# Design review: a nanobody against the Sigma D regulator

The surface covered by this nanobody was a helical face of the Sigma D regulator from Gammaproteobacteria. It combined nonpolar side chains, among them valine, cysteine, phenylalanine and methionine, with acidic and other polar groups available for hydrogen bonding.

Target sequence: MLDTCTIEERWSGVNDMIERWLEERQKLIVEFCAAGEDHKSAEQLHKRLQNFCQLLVDYVCAGHFEVYYQLLREAEEFKDGSANIAQGLLPELNENTSIAMEFHDQYAETDPSTPLNDLSTKLSKLGETLELRFEIEDRLIDVMHNAHKAVVASEA

Starting nanobody: EVQLVESGGGVVQPGGSLRLSCAASGFTLSKYPMYWYRQAAGIERELIASITLTNSTSYADSVKGRFTISRDNSENTMYLQMNSLRAEDTGLYYCVKVSIDKELGYPYGDVWGQGTLVTVSS

Computed backbone of the complex, before any changes:
């Protein structure tokens, strides 16, 4: 029965979620790098941008809709202030999302006849945006790991 | 006109199976994250399944291992296969198109269907 889950079983589920989420982050990074490479044709470049934009939306939605919510719920169970720290990081993630979605809106459905004059500049800006995002998300993960470590130690 | 139409609900015995369909019109279903929600009487809507643009899936703990979300891009249709149904699965099932609010950076349910009723009873 789900209502008989132990602290270890809930934590194992959180770790599995984080691992799957970080796998999606890795796919996003790979496609970001591919979008920045020189391409032989406009069709190849636009296809890369579409693939990247799909992964970008998927990653952002998984963060806000599934992962951040679950981490905040688990942080509140620790009752050690980690939920306040985690909640304080959300406004930066929201602003980051707004910037990432501007890129998506500009490039997700372009056709090969559309000039991509500013692409290199926009990719550089997005790269900085994603690096900041990943740093904030890693801090969120660290808060959860430190709180869990403290709970396990106190139960000894 | 952007619409979602659910179908496939009905009455089934415990342990039975149903397959729900969500037909999309006015937009390309495969370009958006898609979700199934359910609502039992007197309870708030519950997110039960999601499918991403790259076909990754996620499920609420209450249905994990029993329900499967999928989509057929050629039919512009999303499905929810429900196996090993229980009485607590009774409710109105909705499909939802999700978008992100660019100004606030939040995902939100952009378009909702009318729902299809599932009743699990002996």
């Amino acid at each position: 029965m789900l209502d008989t889950c132990t602290i270890e079983e809930r934590w194992s589920g959180v770790n599995d979620m984080i691992e799957r989420w970080l796998e999606e982050r890795q796919k996003l990074i790979v496609e970001f790098c591919a979008a920045g490479e020189d391409h032989k044709s406009a069709e190849q470049l636009h296809k890369r941008l579409q693939n990247f934009c799909q992964l970008l939306v998927d990653y952002v939605c998984a963060g806000h809709f599934e992962v951040y919510y679950q981490l905040l719920r688990e942080a509140e169970e620790f009752k050690d202030g980690s939920a306040n720290i985690a909640q304080g990081l959300l406004p930066e993630l929201n602003e980051n999302t707004s910037i990432a979605m501007e890129f998506h809106d500009q490039y997700a459905e372009t056709d090969p006849s559309t000039p991509l004059n500013d692409l290199s500049t926009k990719l550089s800006k997005l790269g900085e945006t994603l690096e900041l995002r990943f740093e904030i998300e890693d801090r969120l993960i660290d808060v959860m790991h430190n709180a869990h470590k403290a709970v396990v130690a106190s139960e000894a | 006109e952007v619409q979602l139409v659910e179908s496939g609900g009905g009455v089934v015995q415990p342990g039975g199976s149903l397959r729900l369909s969500c037909a999309a019109s006015g937009f390309t279903l495969s370009k958006y994250p898609m979700y199934w929600y359910r609502q039992a009487a007197g309870i708030e809507r519950e997110l039960i399944a999601s499918i991403t643009l790259t076909n990754s899936t996620s499920y609420a703990d209450s249905v994990k291992g029993r329900f499967t979300i999928s989509r057929d891009n050629s039919e512009n249709t999303m499905y929810l296969q429900m196996n090993s149904l229980r009485a607590e699965d009774t409710g109105l099932y909705y499909c939802v198109k999700v978008s992100i609010d660019k100004e606030l950076g939040y995902p939100y349910g952009d378009v909702w269907g009318q729902g299809t009723l599932v009743t699990v009873s002996s």

Numbering is sequential along each chain and follows no antibody convention. At the start, the binder's CDR1 loop lay against target Val57, Cys61 and Phe65. CDR2 met target Gln54, Val57, Asp58 and Glu66, while CDR3 reached from target His64 and Phe65 across to the stretch between Asn94 and Asp105.

Structures and binding outcomes alike were computer predictions, not measurements. Each round mutated the working design, meaning the best-ranked sequence up to then, and was compared with it.

## Round 1: Pro33Leu

Pro33Leu reduced predicted binding relative to the starting design. In CDR1, the proline had rested against target Val57 and Cys61, whereas the leucine variant could not be placed on the target with confidence. A larger side chain may have crowded this spot, or the loop may have needed proline's rigidity. Pro33 was retained.

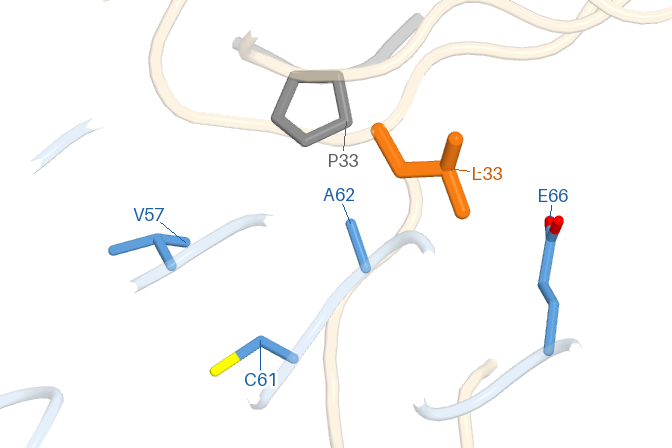
Pro33Leu, with the old side chain in gray, the new one in orange, and target Val57, Cys61, Ala62 and Glu66 in blue. Here and below, any dashes link polar atoms that lie close in one sampled model; only those that persist from model to model count as bonds in the text.

## Round 2: Pro33Leu + Tyr106Ser

For this binder, Pro33Leu + Tyr106Ser was predicted to hinder binding. Besides replacing the proline, it removed a CDR3 ring that had touched target Asn94, and again no reliable pose emerged. Since Pro33Leu was unfavorable alone, the serine's effect could not be separated out. Neither mutation was kept.

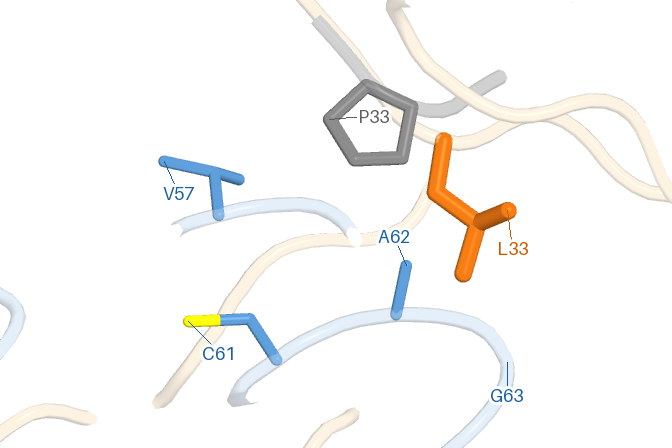
The Pro33Leu mutation of this pair, with target Val57, Cys61, Ala62 and Gly63.

## Round 3: Tyr35Pro

Owing to Tyr35Pro, the modelled complex weakened. Tyr35, at the end of CDR1, had packed against target Phe65, and the variant's placement was too uncertain to assign contacts. Proline lacks both an aromatic ring and a backbone amide hydrogen, so it may have cost packing and disturbed the local strand. The starting design stayed.

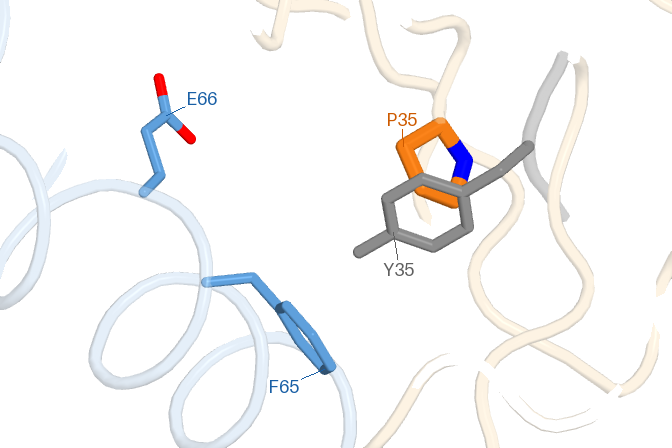
Tyr35Pro beside target Phe65 and Glu66.

## Round 4: Gly109Leu

With Gly109Leu, the predicted interface was better than that of the working design. This CDR3 glycine had made no lasting contact with the target, but leucine reached target Phe65. Covering more of that aromatic ring with a nonpolar side chain probably accounted for the gain. Gly109Leu entered the working design.

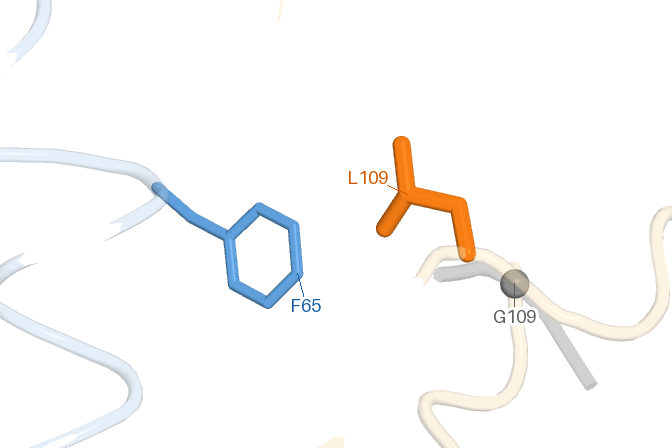
Gly109Leu beside target Phe65.

## Round 5: Ser58Asn + Ser99Gly

Ser58Asn + Ser99Gly appeared inconsequential for predicted binding. In CDR2, Ser58 had formed a hydrogen bond with target Glu66, while asparagine only grazed that residue and target Arg20. Position 99 in CDR3 had no persistent target contact as either serine or glycine. The hydrogen bond therefore seemed dispensable, unless the two mutations offset each other. Both were set aside.

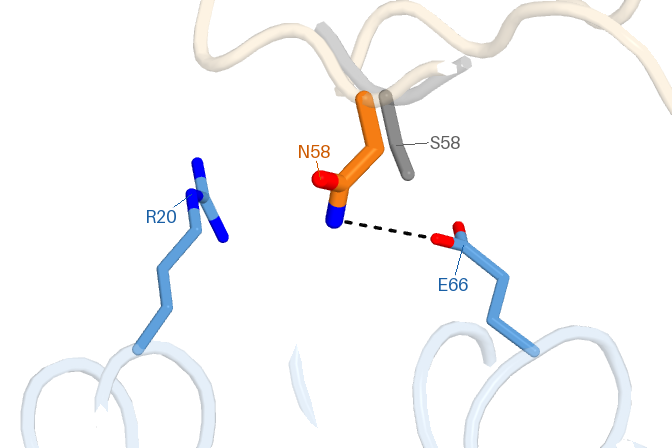
The Ser58Asn mutation of this pair, with target Arg20 and Glu66.

## Round 6: Ile100Leu + Leu104Thr

The binder with Ile100Leu + Leu104Thr was a stronger predicted hit than the working design. Both positions lay in CDR3. Ile100 had contacted target Met101, and leucine, which branches farther from the backbone, reached target His104 as well. Leu104 had shared a backbone hydrogen bond with target Ser98, whereas threonine only brushed target Ser98 and Met101. Broader packing at position 100 was a plausible cause, though this round did not isolate it. Both mutations were carried forward.

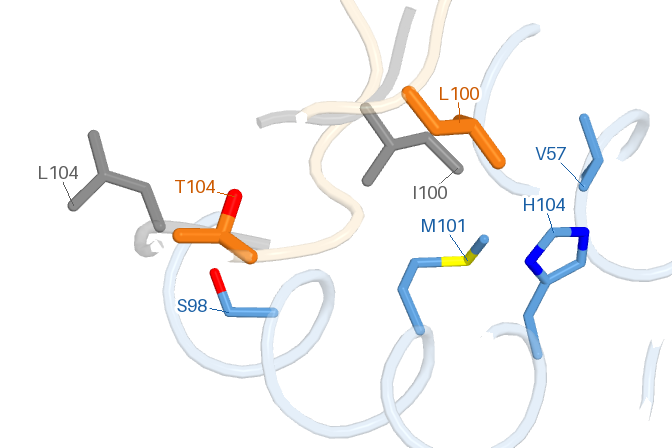
Ile100Leu + Leu104Thr with target Val57, Ser98, Met101 and His104.

## Round 7: Tyr106Leu

Tyr106Leu did essentially nothing to predicted binding. The CDR3 tyrosine had packed against target His64 and Asn94 and hydrogen-bonded to both, while leucine lay against target Asn94 and Thr97 without those bonds. Elsewhere, binder Tyr32 gained contact with target Val57, and binder Pro107 lost contact with target Val60. Nonpolar bulk was apparently an adequate substitute, but it offered no advantage and Tyr106 stayed.

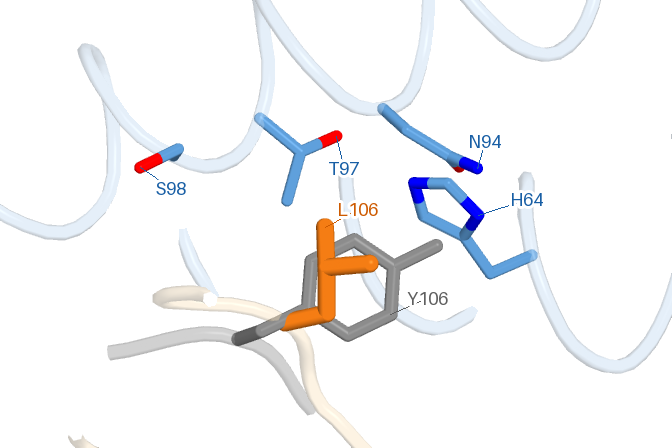
Tyr106Leu with target His64, Asn94, Thr97 and Ser98.

## Round 8: Thr52Tyr

For this binder, Thr52Tyr helped predicted binding greatly. The CDR2 threonine had touched only target Asp58. Tyrosine kept that contact, extended over target Ala62 and Glu66, and formed a hydrogen bond with the glutamate. Binder Thr54 also gained packing against target Gln54. The long ring seemed well suited to spanning successive helical turns and bringing a hydroxyl to the carboxylate at the far end. Thr52Tyr joined the working design.

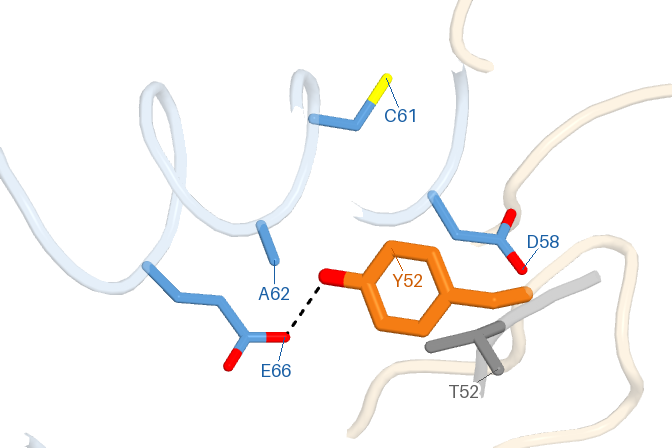
Thr52Tyr with target Asp58, Cys61, Ala62 and Glu66.

## Round 9: Tyr108Lys

After Tyr108Lys, the modelled complex held about as well as before. Either side chain at this CDR3 position only skimmed target Phe65. Salt bridges appeared from binder Lys31 to target Glu109 and from binder Lys102 to target Asp105, and binder Pro107 met target His64. Binder Tyr106, meanwhile, lost its hydrogen bond to target Asn94. These shifts brought no net benefit, and the mutation was dropped.

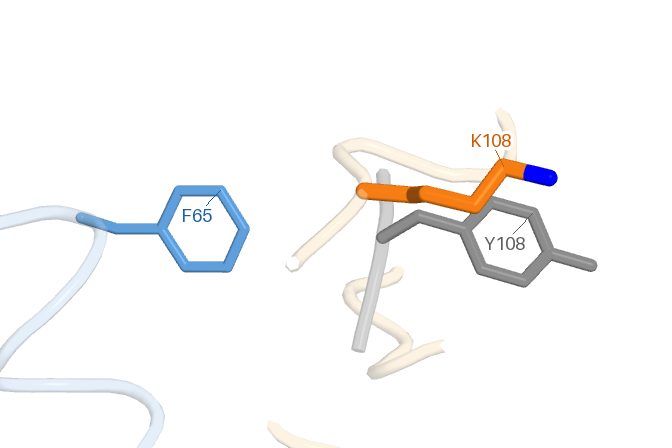
Tyr108Lys beside target Phe65.

## Round 10: Tyr52Phe + Thr54Gln

With Tyr52Phe + Thr54Gln, the predicted interface was far worse than that of the working design. Phenylalanine still covered target Asp58 and Ala62 but lost both the packing and the hydrogen bond with target Glu66. At binder position 54, glutamine kept the packing against target Gln54 and Leu55 and the backbone bond to target Asp58. However, it traded threonine's side-chain hydrogen bond to that aspartate for one to target Gln54.

Each CDR2 mutation thus removed a hydroxyl paired with a carboxylate. That probably explained the decline, although their shares remained unknown. Neither was kept.

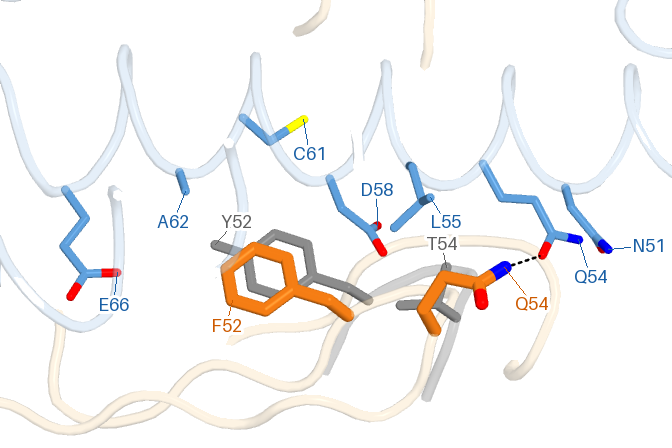
Tyr52Phe + Thr54Gln with target Asn51, Gln54, Leu55, Asp58, Cys61, Ala62 and Glu66.

## Round 11: Thr104Leu

Thr104Leu appeared to make no real difference to predicted binding. Threonine had lightly touched target Ser98, and the restored leucine held no stable contact. Binder Leu100 shifted from target Met101 to Val57, binder Gly105 formed a backbone-to-backbone hydrogen bond with target Ser98, and binder Lys31 paired with target Glu109. This neutral reversal suggested that Ile100Leu had supplied the gain in round 6, although Tyr52 had been added since. Thr104 stayed.

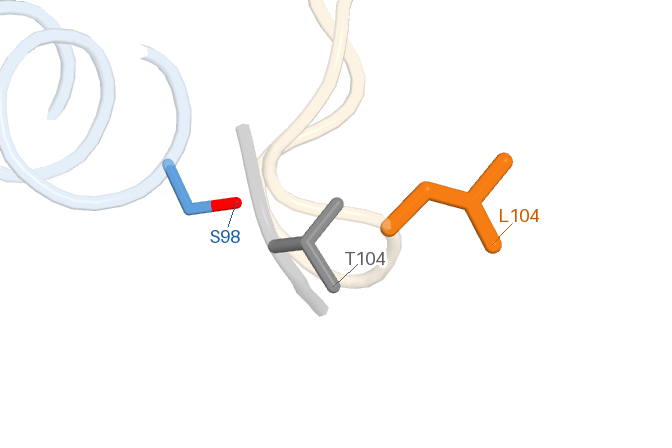
Thr104Leu beside target Ser98.

## Round 12: Thr104Arg

The binder with Thr104Arg was predicted to be a hit comparable to the working design. Arginine gave up the faint contact with target Ser98 and found no regular partner for its charge. Binder Lys31, Leu100 and Gly105 changed contacts as in round 11, and binder Tyr106 lost its hydrogen bond to target Asn94. The mutation was not adopted.

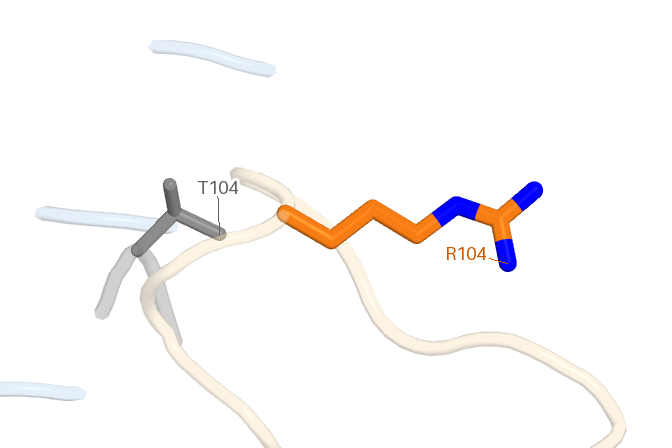
Thr104Arg, with the old binder superimposed on the new pose and no target residue near enough to draw.

## Round 13: Tyr108Ser

Tyr108Ser left predicted binding essentially unchanged. Serine, like tyrosine, made only marginal contact with target Phe65, suggesting that the tyrosine ring had contributed little. Binder Lys31 gained its salt bridge to target Glu109 and binder Leu100 reached target Val57, while the hydrogen bond from binder Tyr106 to target Asn94 disappeared. Tyr108 was retained.

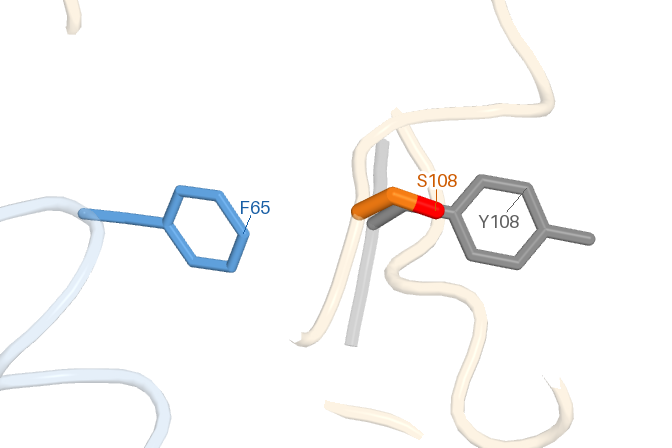
Tyr108Ser beside target Phe65.

## Round 14: Tyr35Asp + Thr54Asn

For this binder, Tyr35Asp + Thr54Asn severely hindered predicted binding. Tyr35 had lain against target Phe65, and Thr54 had hydrogen-bonded to target Asp58 while touching target Gln54 and Leu55. The variant yielded no dependable pose, so its contacts could not explain the result. Aspartate may have been a poor neighbor for target Phe65 and the acidic Glu66, and asparagine may not have matched threonine's bonding geometry. Neither mutation was tested alone, and both were discarded.

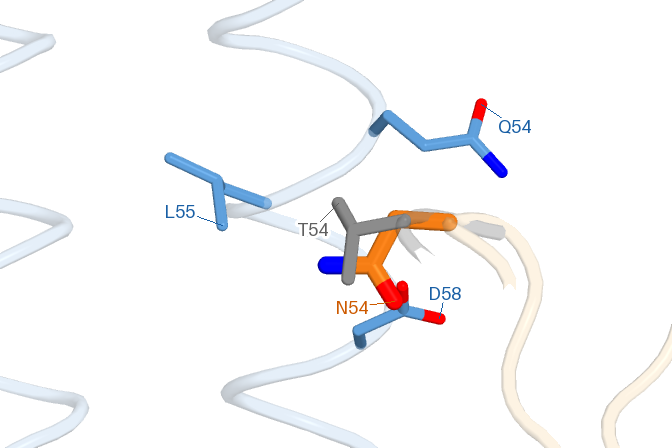
The Thr54Asn mutation of this pair, with target Gln54, Leu55 and Asp58.

## Round 15: Tyr108Trp

With Tyr108Trp, the complex was computed to stay about as strong as before. Even this larger ring made just glancing contact with target Phe65, and the salt bridge from binder Lys31 to target Glu109 appeared again. Position 108 seemed too peripheral for extra bulk to matter. The working design was unchanged.

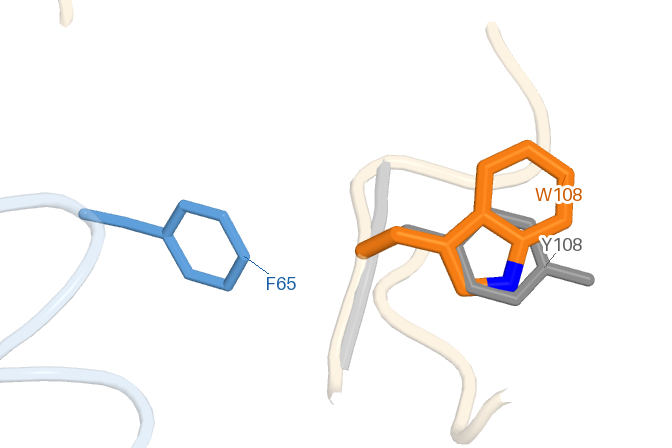
Tyr108Trp beside target Phe65.

## Round 16: Thr104Lys

The predicted interface for Thr104Lys was about equal to that of the working design. Lysine lost threonine's slight touch on target Ser98 and made no consistent contact of its own. The surrounding changes matched those seen with arginine, reinforcing the inference that this side chain had little direct role. Thr104 remained.

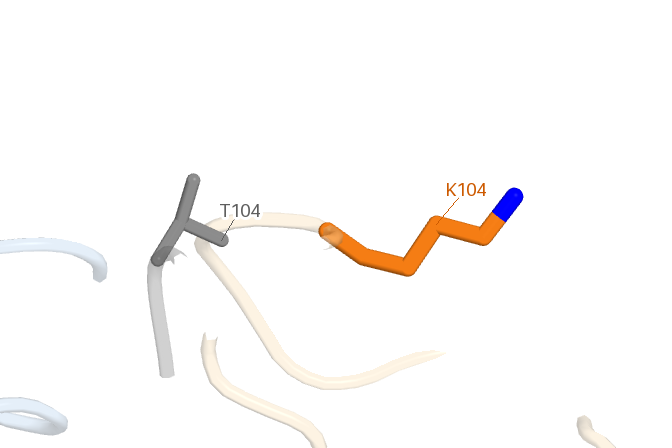
Thr104Lys, with the old binder overlaid on the new pose and no target residue close enough to show.

## Round 17: Ser58His

Ser58His appeared neutral for predicted binding. Histidine preserved this CDR2 position's hydrogen bond to target Glu66 and added packing against it, while binder Pro107 gained contact with target His64. The added contacts brought no evident benefit, perhaps because binder Ser50 and Tyr52 already engaged the glutamate. Ser58 was kept.

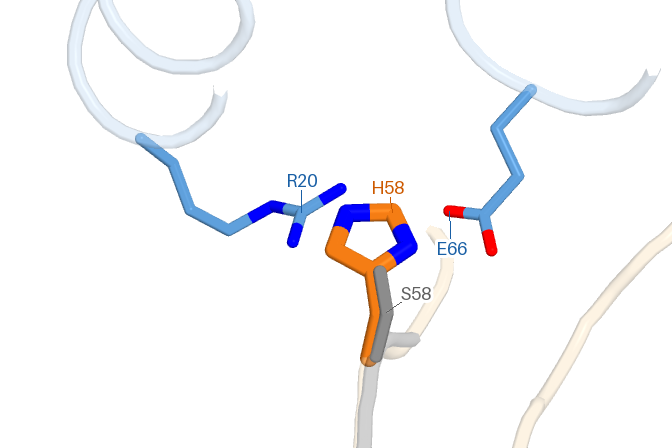
Ser58His with target Arg20 and Glu66.

## The final design: Thr52Tyr + Ile100Leu + Leu104Thr + Gly109Leu

The best design overall was the one reached in round 8. Its predicted binding ranked far above that of the start, and its interface was modelled with confidence.

Final nanobody: EVQLVESGGGVVQPGGSLRLSCAASGFTLSKYPMYWYRQAAGIERELIASIYLTNSTSYADSVKGRFTISRDNSENTMYLQMNSLRAEDTGLYYCVKVSLDKETGYPYLDVWGQGTLVTVSS

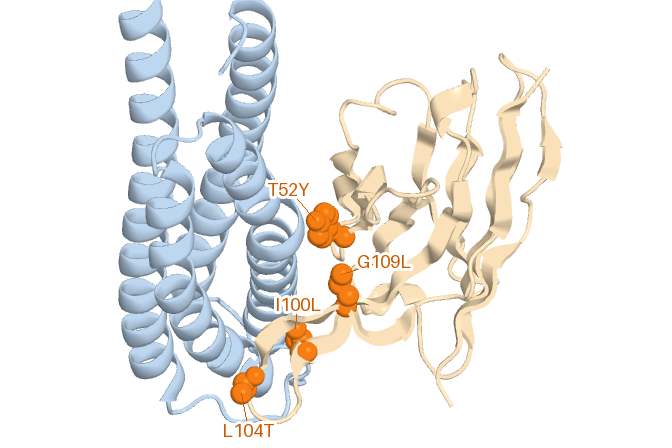
The whole final complex, with the target in pale blue, the binder in pale orange, and side chains that differ from the start as orange spheres.

## What this target wants from a binder

The predictions favored hydroxyl-bearing CDR2 side chains facing the target's acids. Binder Tyr52 spanned target Asp58, Ala62 and Glu66 and hydrogen-bonded to the last, while binder Thr54 bonded to target Asp58. Binder Ser50 and Leu53 also contacted this helix but were never varied.

They also favored nonpolar cover: binder Tyr35 and Leu109 around target Phe65, compact Pro33 against target Val57 and Cys61, and probably Leu100 near target Met101 and His104. Binder Val98 and Pro107 added untested packing against the same phenylalanine.

Binder positions 104 and 108 accepted very different side chains, and positions 58 and 106 tolerated the replacements tried. Variants that gained the salt bridge to target Glu109 showed no net predicted advantage. The changes to avoid, according to the predictions, were leucine at binder position 33, proline at 35, the pair Tyr35Asp + Thr54Asn, and removing the hydroxyls of Tyr52 and Thr54 together.